# Changing a minibinder against a RelE/ParE family toxin

The target is a type II toxin-antitoxin system RelE/ParE family toxin from Bacteroidota, or possibly one domain of it.

Target sequence: MEQADRYFNLILDEIEYLAEYPEHGEDYSQIKKEYFRSRIKSHFIFYKINSKIEGIEVIRILHQRMDLESRIYD

Starting minibinder, 84 residues: DKELEELAKKFNEIVKEILGKEPKSNYTFTFEPEMKEKIEELLNSEEFRKIARKYGRKAIIYAMLALFEKLGDHVTVRVTPKKQ

The two are predicted to dock like this:
Amino acid sequence: MEQADRYFNLILDEIEYLAEYPEHGEDYSQIKKEYFRSRIKSHFIFYKINSKIEGIEVIRILHQRMDLESRIYD
Amino acid sequence: DKELEELAKKFNEIVKEILGKEPKSNYTFTFEPEMKEKIEELLNSEEFRKIARKYGRKAIIYAMLALFEKLGDHVTVRVTPKKQ
Repeated sequence: MEQADRYFNLILDEIEYLAEYPEHGEDYSQIKKEYFRSRIKSHFIFYKINSKIEGIEVIRILHQRMDLESRIYD
Repeated sequence: DKELEELAKKFNEIVKEILGKEPKSNYTFTFEPEMKEKIEELLNSEEFRKIARKYGRKAIIYAMLALFEKLGDHVTVRVTPKKQ
């Protein structure tokens, strides 16, 4: 529980960082149109940038050992 | 779809109450129409509200992970920085 709490705080900190600096994530558009991703620990945060809003639109948070491409396409 | 909009509004109002001022960003959950029954179940769950209040800022990450796992692409969370 305590290690999971620190882990979740790291994910949340990354999400809030990306909201301020959306372009710092990895451009993932070659795989899924308009997607970006950022890795934090063993997870990926998948999001989009909408130029009409400040911040990001979070779509998925996936564990990196899952079949990420089938989960996104499916 | 007015019913979906009303449910989402209630959900987001509860989230804002739970998070208070501590997070650096505003969080807005958006749902697809298929989710109306699931959102209504969550809104009627007293356990949801009690657990979310207990965890504060971390409640948002638990909620996001749980919703993404259950709802997949039918939920999106807008995260916008709090700036004055």

The site has a helical side and a strand side. On the target's helix, hydrophobic Phe8, Ile11, Leu12, Ile15 and Ala19 lie among Asn9 and the acidic Asp5, Asp13, Glu16 and Glu20. The target's strand runs from Ile56 to Ile61, after a loop carrying Ile53 and Glu54. The binder's fourth helix spans both sides, its first strand meets the target's helix, and its second strand pairs with the target's strand.

All structures here are computed rather than measured, as is every verdict on whether a change helps, harms or preserves binding. Below, target residues are marked as such, and all others belong to the binder. The starting design is the first running best.

## Lys58Glu and Arg78His

Computationally, the binder carrying Lys58Glu and Arg78His binds comparably to the running best, which stays in place. In the fourth helix, position 58 trades a salt bridge to target Asp5 for a hydrogen bond to target Asn9. In the second strand, His78 gives up arginine's bridge to target Glu57 but hydrogen-bonds to the backbone of target Glu54. The new bonds may offset the lost ones, or the bridges may matter little.

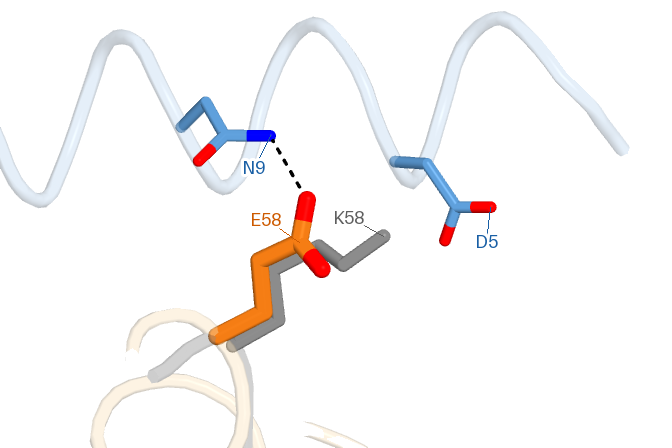
Lys58Glu beside target Asp5 and Asn9, with the old side chain gray, the new one orange and target residues blue. Dashes in these pictures mark polar contacts in a single prediction; only those that persist from model to model count as bonds in the text.

## Tyr27Phe, Phe68Met and Gly72Lys

Against the target, the variant with Tyr27Phe, Phe68Met and Gly72Lys is predicted to perform on par with the running best, and is not kept. In the first strand, Phe27 loses tyrosine's hydrogen bond to target Glu16 but adds contact with target Ile15. Met68, in the fourth helix, still covers target Val58, Ile59 and Arg60, though not target Ile61. Loop residue Lys72 reaches target Asp74 while approaching the like charges of target Arg60 and Arg71.

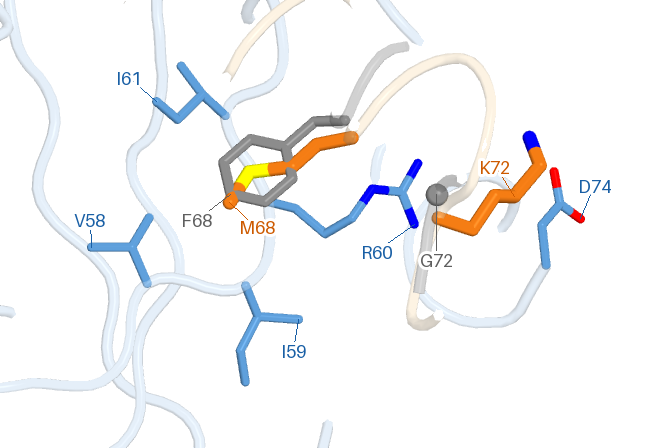
Phe68Met and Gly72Lys with target Val58 through Ile61 and Asp74.

## Thr76Tyr, Val79Met and Pro81Tyr

The prediction is that Thr76Tyr, Val79Met and Pro81Tyr greatly weaken binding, so they are dropped. In the running best, Thr76 touches target Glu57, Val79 meets target Ile15 and Ala19, and Pro81 rests against target Ala19, Glu20 and Glu54. The variant cannot be placed reliably, so its contacts are unknown. Three larger side chains may crowd this closely paired strand.

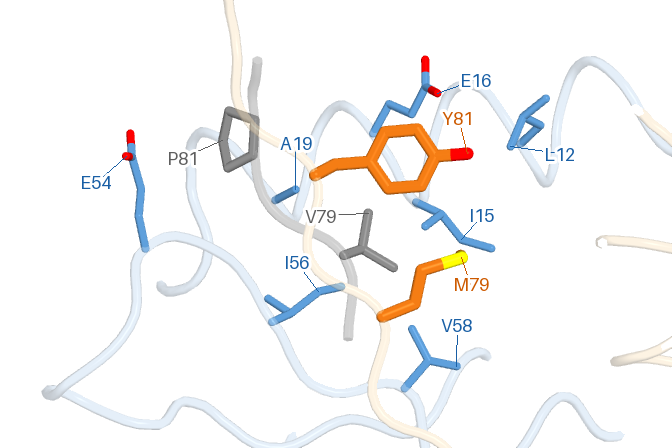
Pro81Tyr and Val79Met laid onto the earlier design's pose, near target Ile15, Ala19, Glu54 and Ile56.

## Tyr27Val, Asp73Tyr and Thr76Phe

Computationally, the binder carrying Tyr27Val, Asp73Tyr and Thr76Phe compares very unfavorably with the running best and is discarded. No dependable arrangement of the complex emerges. The changes remove the ring lying against target Leu12 and Glu16, take away a loop salt bridge to target Arg60, and again put an aromatic residue at position 76. Any of these could contribute.

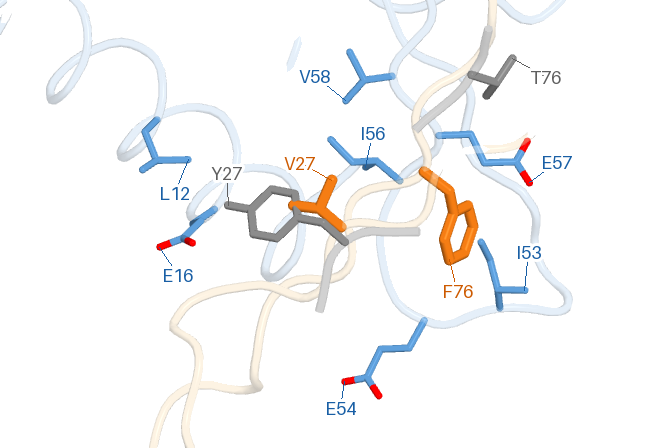
Thr76Phe and Tyr27Val laid onto the earlier design's pose, near target Leu12, Glu16 and Glu57.

## Tyr27Gln, Ile61Ser and Phe68Leu

The variant with Tyr27Gln, Ile61Ser and Phe68Leu is predicted to perform far worse than the running best and is set aside. Its position on the target is uncertain. The original residues cover much of the site's hydrophobic surface: Tyr27 at target Leu12, Ile61 at target Phe8 and Ile11, and Phe68 along the target's strand. Smaller or more polar replacements plausibly bury less of it.

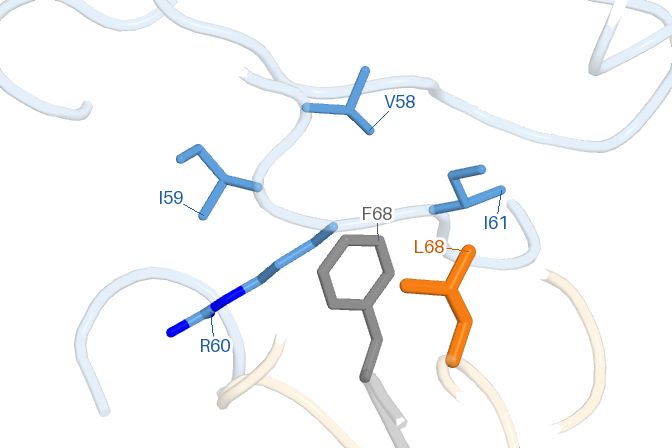
Phe68Leu with target Val58, Ile59, Arg60 and Ile61.

## Arg78His and Lys83His

Arg78His and Lys83His are expected to leave binding about unchanged, and neither is kept. His78 touches target Ile53 and Glu57 without arginine's salt bridge. Near the binder's tail, His83 hydrogen-bonds to target Glu54, which lysine only grazes, while Thr80 loses contact with that residue. Again the bridge from position 78 looks dispensable.

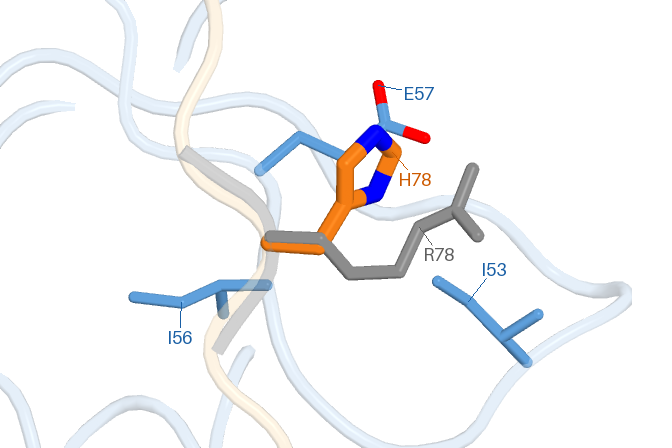
Arg78His with target Ile53, Ile56 and Glu57.

## Ser25Phe, Asp73Ser and Thr80Val

Computationally, the binder carrying Ser25Phe, Asp73Ser and Thr80Val compares favorably with the running best and replaces it. In the first strand, Ser25 meets only target Glu16, whereas Phe25 extends across target Ala19 and Glu20 too. Ser73 exchanges the salt bridge to target Arg60 for a hydrogen bond to the backbone of target Asp74, and Val80 only brushes the target's loop. The ring's wider coverage may outweigh lost contacts, including Lys24's backbone bond to target Glu16, but its contribution is not isolated.

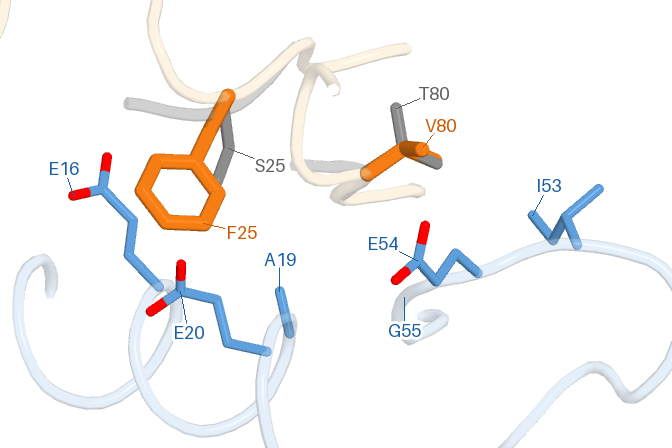
Ser25Phe and Thr80Val with target Glu16, Ala19, Glu20 and Ile53 through Gly55.

## Lys58Val and Val77Leu

Against the target, the variant with Lys58Val and Val77Leu is predicted to perform worse than the running best, and is dropped. Val58 cannot form the salt bridge to target Asp5. Leu77 keeps the backbone hydrogen bond to target Val58, but the binder shifts: Val15 and Ile18 reach the target's helix, while Tyr27 and Arg57 leave target Leu12 and Arg57 loses target Asp13. Extra bulk at position 77 may disturb the seating.

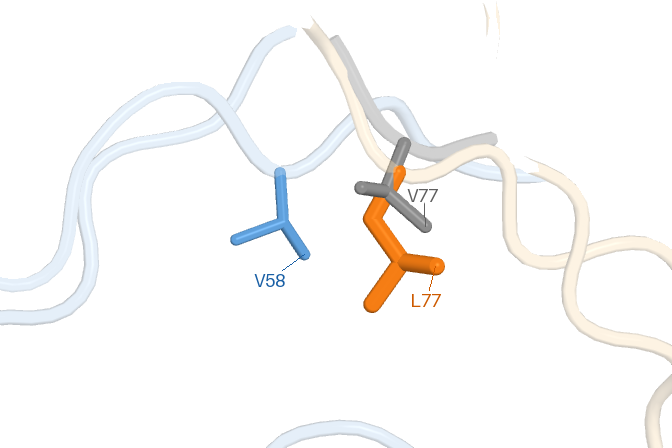
Val77Leu with target Val58.

## Phe68Met and Val77His

The prediction is that Phe68Met and Val77His weaken binding sharply, so the running best stands. Met68 loses target Ile59, and Pro81 loses target Glu54, although His77 preserves the backbone bond to target Val58. These modest differences do not explain so large a drop. Because Met68 is tolerated in an earlier combination, suspicion falls on the larger, more polar histidine.

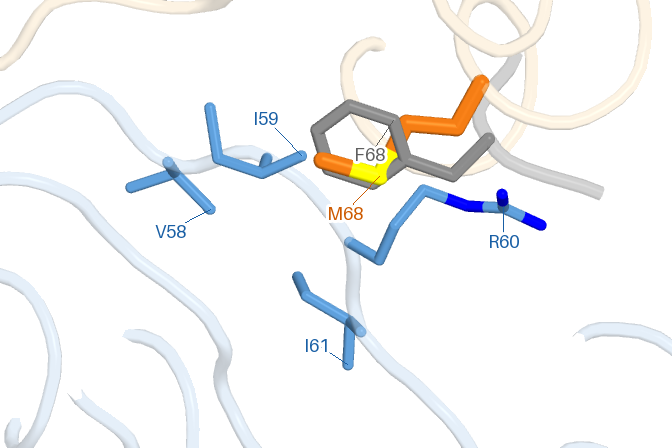
Phe68Met with target Val58 through Ile61.

## Val75Gly and Val79Leu

Computationally, the binder carrying Val75Gly and Val79Leu binds less well than the running best and is not kept. Position 75 only skims target Ile59 either way. Leu79 retains target Ile15 and the backbone bond to target Ile56 but loses target Ala19, and Tyr27 comes away from target Leu12 and Glu16. Valine suits strands, so flexible glycine may loosen this one while leucine fits less neatly.

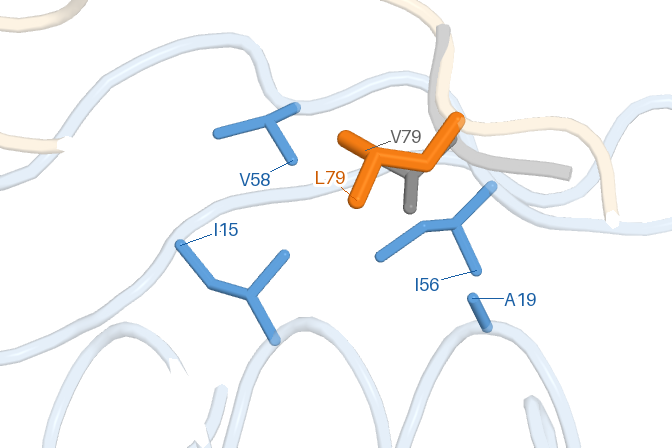
Val79Leu with target Ile15, Ala19, Ile56 and Val58.

## Arg57Asn and Ser73Asp

The variant with Arg57Asn and Ser73Asp is predicted to perform far worse than the running best and is discarded. From the fourth helix, Arg57 lies against target Leu12 and forms salt bridges with target Asp13 and Glu16. Short, neutral asparagine holds no lasting contact, and the restored Asp73 scarcely reaches target Arg60. Since the starting design accommodates Asp73, losing arginine seems the likelier cause.

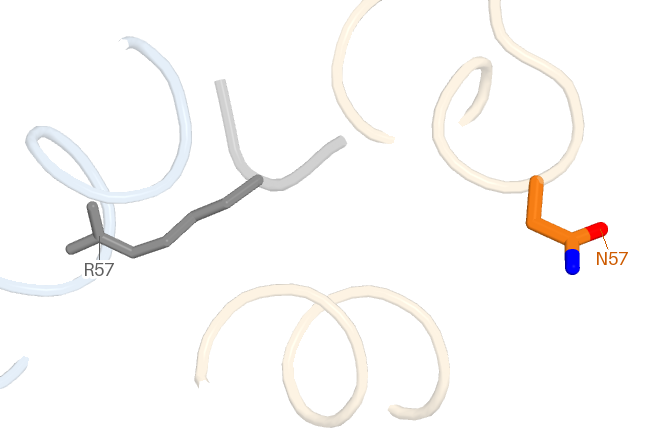
Arg57Asn, with the old binder laid onto the new pose and no target residue close enough to be drawn.

## Tyr62Arg, Phe68Glu and Val77Phe

Tyr62Arg, Phe68Glu and Val77Phe are expected to weaken binding greatly and are dropped. Both helix changes create salt bridges, Arg62 with target Asp5 and Glu68 with target Arg60. However, position 68 gives up its hydrophobic contacts with target Val58, Ile59 and Ile61. Phe77 keeps its backbone bond, but neighboring Thr76 leaves target Glu57. The added charge pairs apparently cannot make up for lost packing, bulk at position 77, or both.

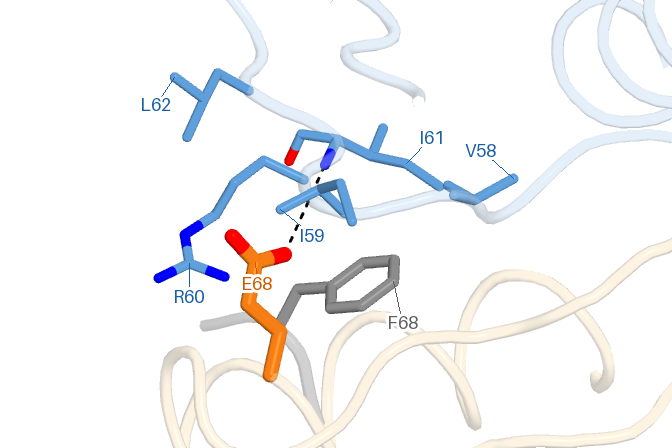
Phe68Glu with target Val58 through Leu62.

## Lys58Ala and Leu71Ala

Computationally, the binder carrying Lys58Ala and Leu71Ala binds better than the running best, and both changes carry forward. Ala58 gives up the salt bridge to target Asp5, and loop position 71 has no stable target contact before or after. The gains appear elsewhere: Tyr55 meets target Asp5, Arg57 hydrogen-bonds to target Asn9, and Met64 regains target Ile15. Small, helix-favoring Ala58 may let its neighbors settle closer, though Ala71 could also act indirectly.

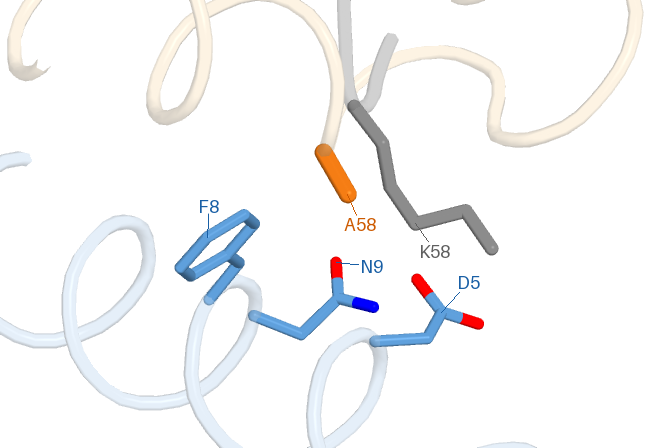
Lys58Ala with target Asp5, Phe8 and Asn9.

## Lys54Arg and Tyr55Asp

Against the target, the variant with Lys54Arg and Tyr55Asp is predicted to perform better, and becomes the running best. In the third helix, Lys54 has no persistent partner, whereas Arg54 forms a salt bridge with target Asp5. In the adjoining loop, Asp55 replaces tyrosine's contact with target Asp5 by a hydrogen bond to target Asn9, and Ala58 now nestles against target Asp5 and Phe8. Together these gains seem to outweigh repulsion between Asp55 and target Asp5.

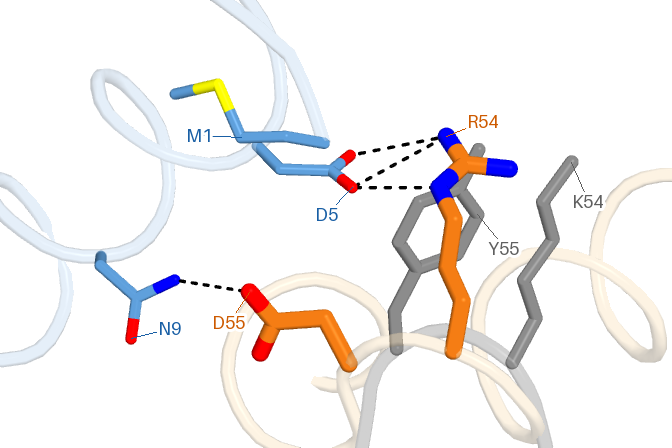
Tyr55Asp and Lys54Arg with target Met1, Asp5 and Asn9.

## Arg54Val, Tyr62Arg and Ala71Val

The prediction is that Arg54Val, Tyr62Arg and Ala71Val weaken binding, so none is kept. The salt bridge to target Asp5 passes from position 54 to Arg62, but positions 62 and 58 both lose target Phe8, and Asp55 loses its bond to target Asn9. Val71, like alanine, finds no regular partner. Pairing the same target charge from elsewhere seems insufficient when the surrounding contacts go.

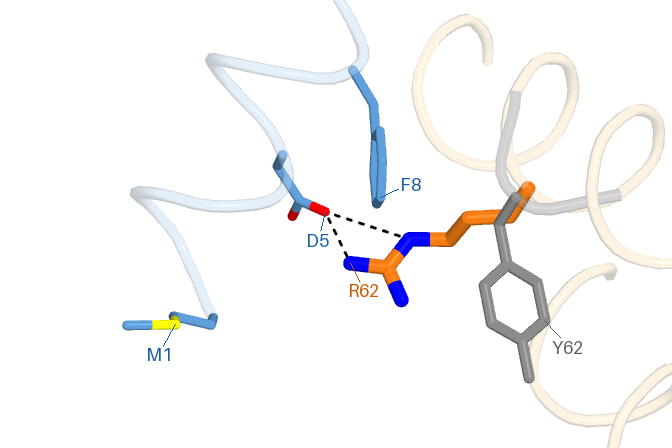
Tyr62Arg with target Met1, Asp5 and Phe8.

## Phe68His, Ala71Gly and Arg78Ser

Computationally, the binder carrying Phe68His, Ala71Gly and Arg78Ser binds comparably to the running best, which is retained. His68 covers less of the target's strand than phenylalanine, but still touches target Arg60 and hydrogen-bonds to the backbone of target Ile61, perhaps in compensation. Gly71 adds no contact. Ser78 loses the bridge to target Glu57, further suggesting that this pairing matters little.

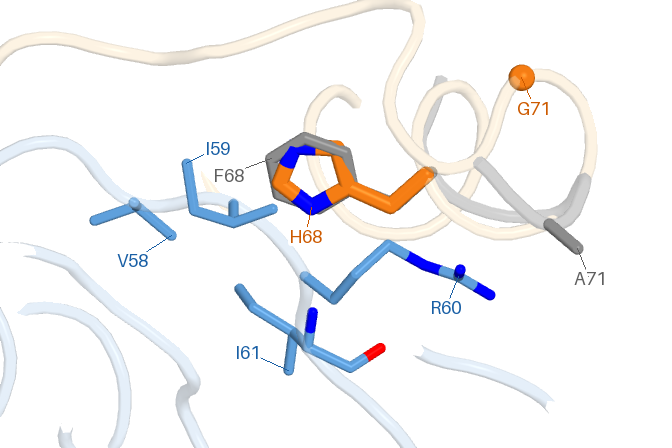
Phe68His and Ala71Gly with target Val58 through Ile61.

## Arg57Leu and Leu65Glu

The variant with Arg57Leu and Leu65Glu is predicted to perform far worse than the running best and is set aside. Leu57 preserves contact with target Leu12 but cannot reproduce arginine's bonds to target Asn9, Asp13 and Glu16. Farther along the helix, Glu65 loses target Ile61 and puts a charge against target Phe8. Both the missing polar bonds and a carboxylate in hydrophobic surroundings are plausible costs.

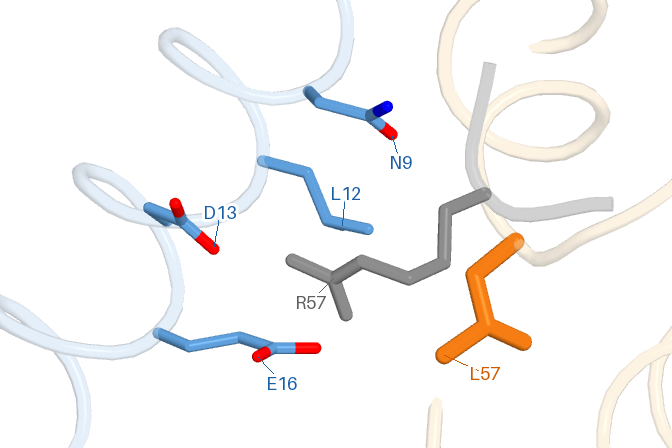
Arg57Leu with target Asn9, Leu12, Asp13 and Glu16.

## Phe25Ile, Arg57Trp and Ser73Arg

Phe25Ile, Arg57Trp and Ser73Arg are expected to weaken binding severely and are dropped. The modelled complex is too uncertain to show new contacts. Isoleucine removes the ring spanning target Glu16, Ala19 and Glu20, tryptophan lacks the charge that pairs with target Asp13 and Glu16, and arginine replaces a serine that just reaches target Ile59. The result fits a need for Arg57 without isolating it.

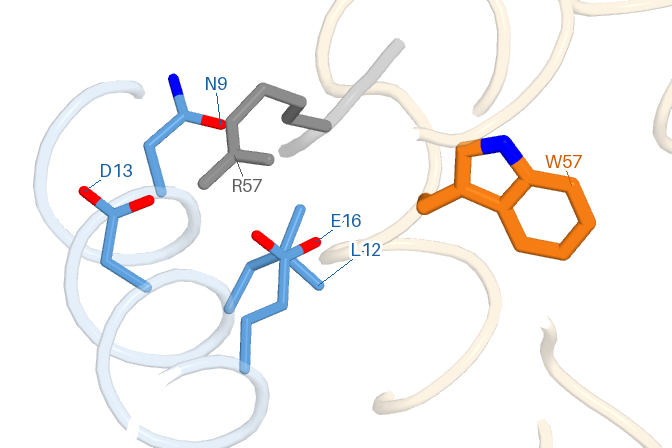
Arg57Trp with target Asn9, Leu12, Asp13 and Glu16.

## The final design

The overall best is the variant that introduces Lys54Arg and Tyr55Asp, and it also carries Ser25Phe, Lys58Ala, Leu71Ala, Asp73Ser and Thr80Val. It is predicted to bind far better than the starting design, with a confidently modelled interface.

Final sequence: DKELEELAKKFNEIVKEILGKEPKFNYTFTFEPEMKEKIEELLNSEEFRKIARRDGRAAIIYAMLALFEKAGSHVTVRVVPKKQ

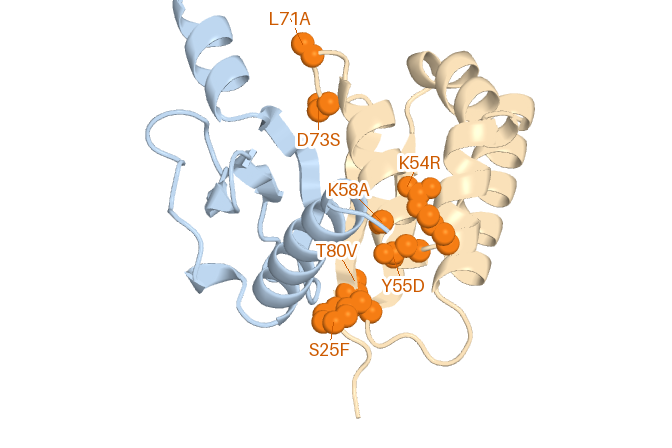
The final complex, with the target pale blue, the binder pale orange and side chains that differ from the start as orange spheres.

## What this target wants from a binder

Every variant combines changes, so preferences at single positions are inferences. Along the target's acidic helix, the predictions favor Arg57 reaching target Asp13 and Glu16, with aromatic rings at positions 25 and 27. Near target Asp5 and Asn9, they favor Arg54 and Asp55 together, beside a small Ala58.

In the center, the favored designs keep Ile61, Tyr62, Met64 and Leu65 against the hydrophobic surface around target Phe8, Ile15 and Ile61. Phe68 covers the target's strand, though methionine and histidine are tolerated in some combinations. Compact Val77 and Val79 supply the backbone pairing with target Val58 and Ile56, while position 78 is permissive.

The predictions disfavor variants that replace Arg57, enlarge either of those valines, put aromatics at position 76 or remove the ring at position 27. They also argue against serine or charged residues in place of the central hydrophobic side chains, even when a new salt bridge forms.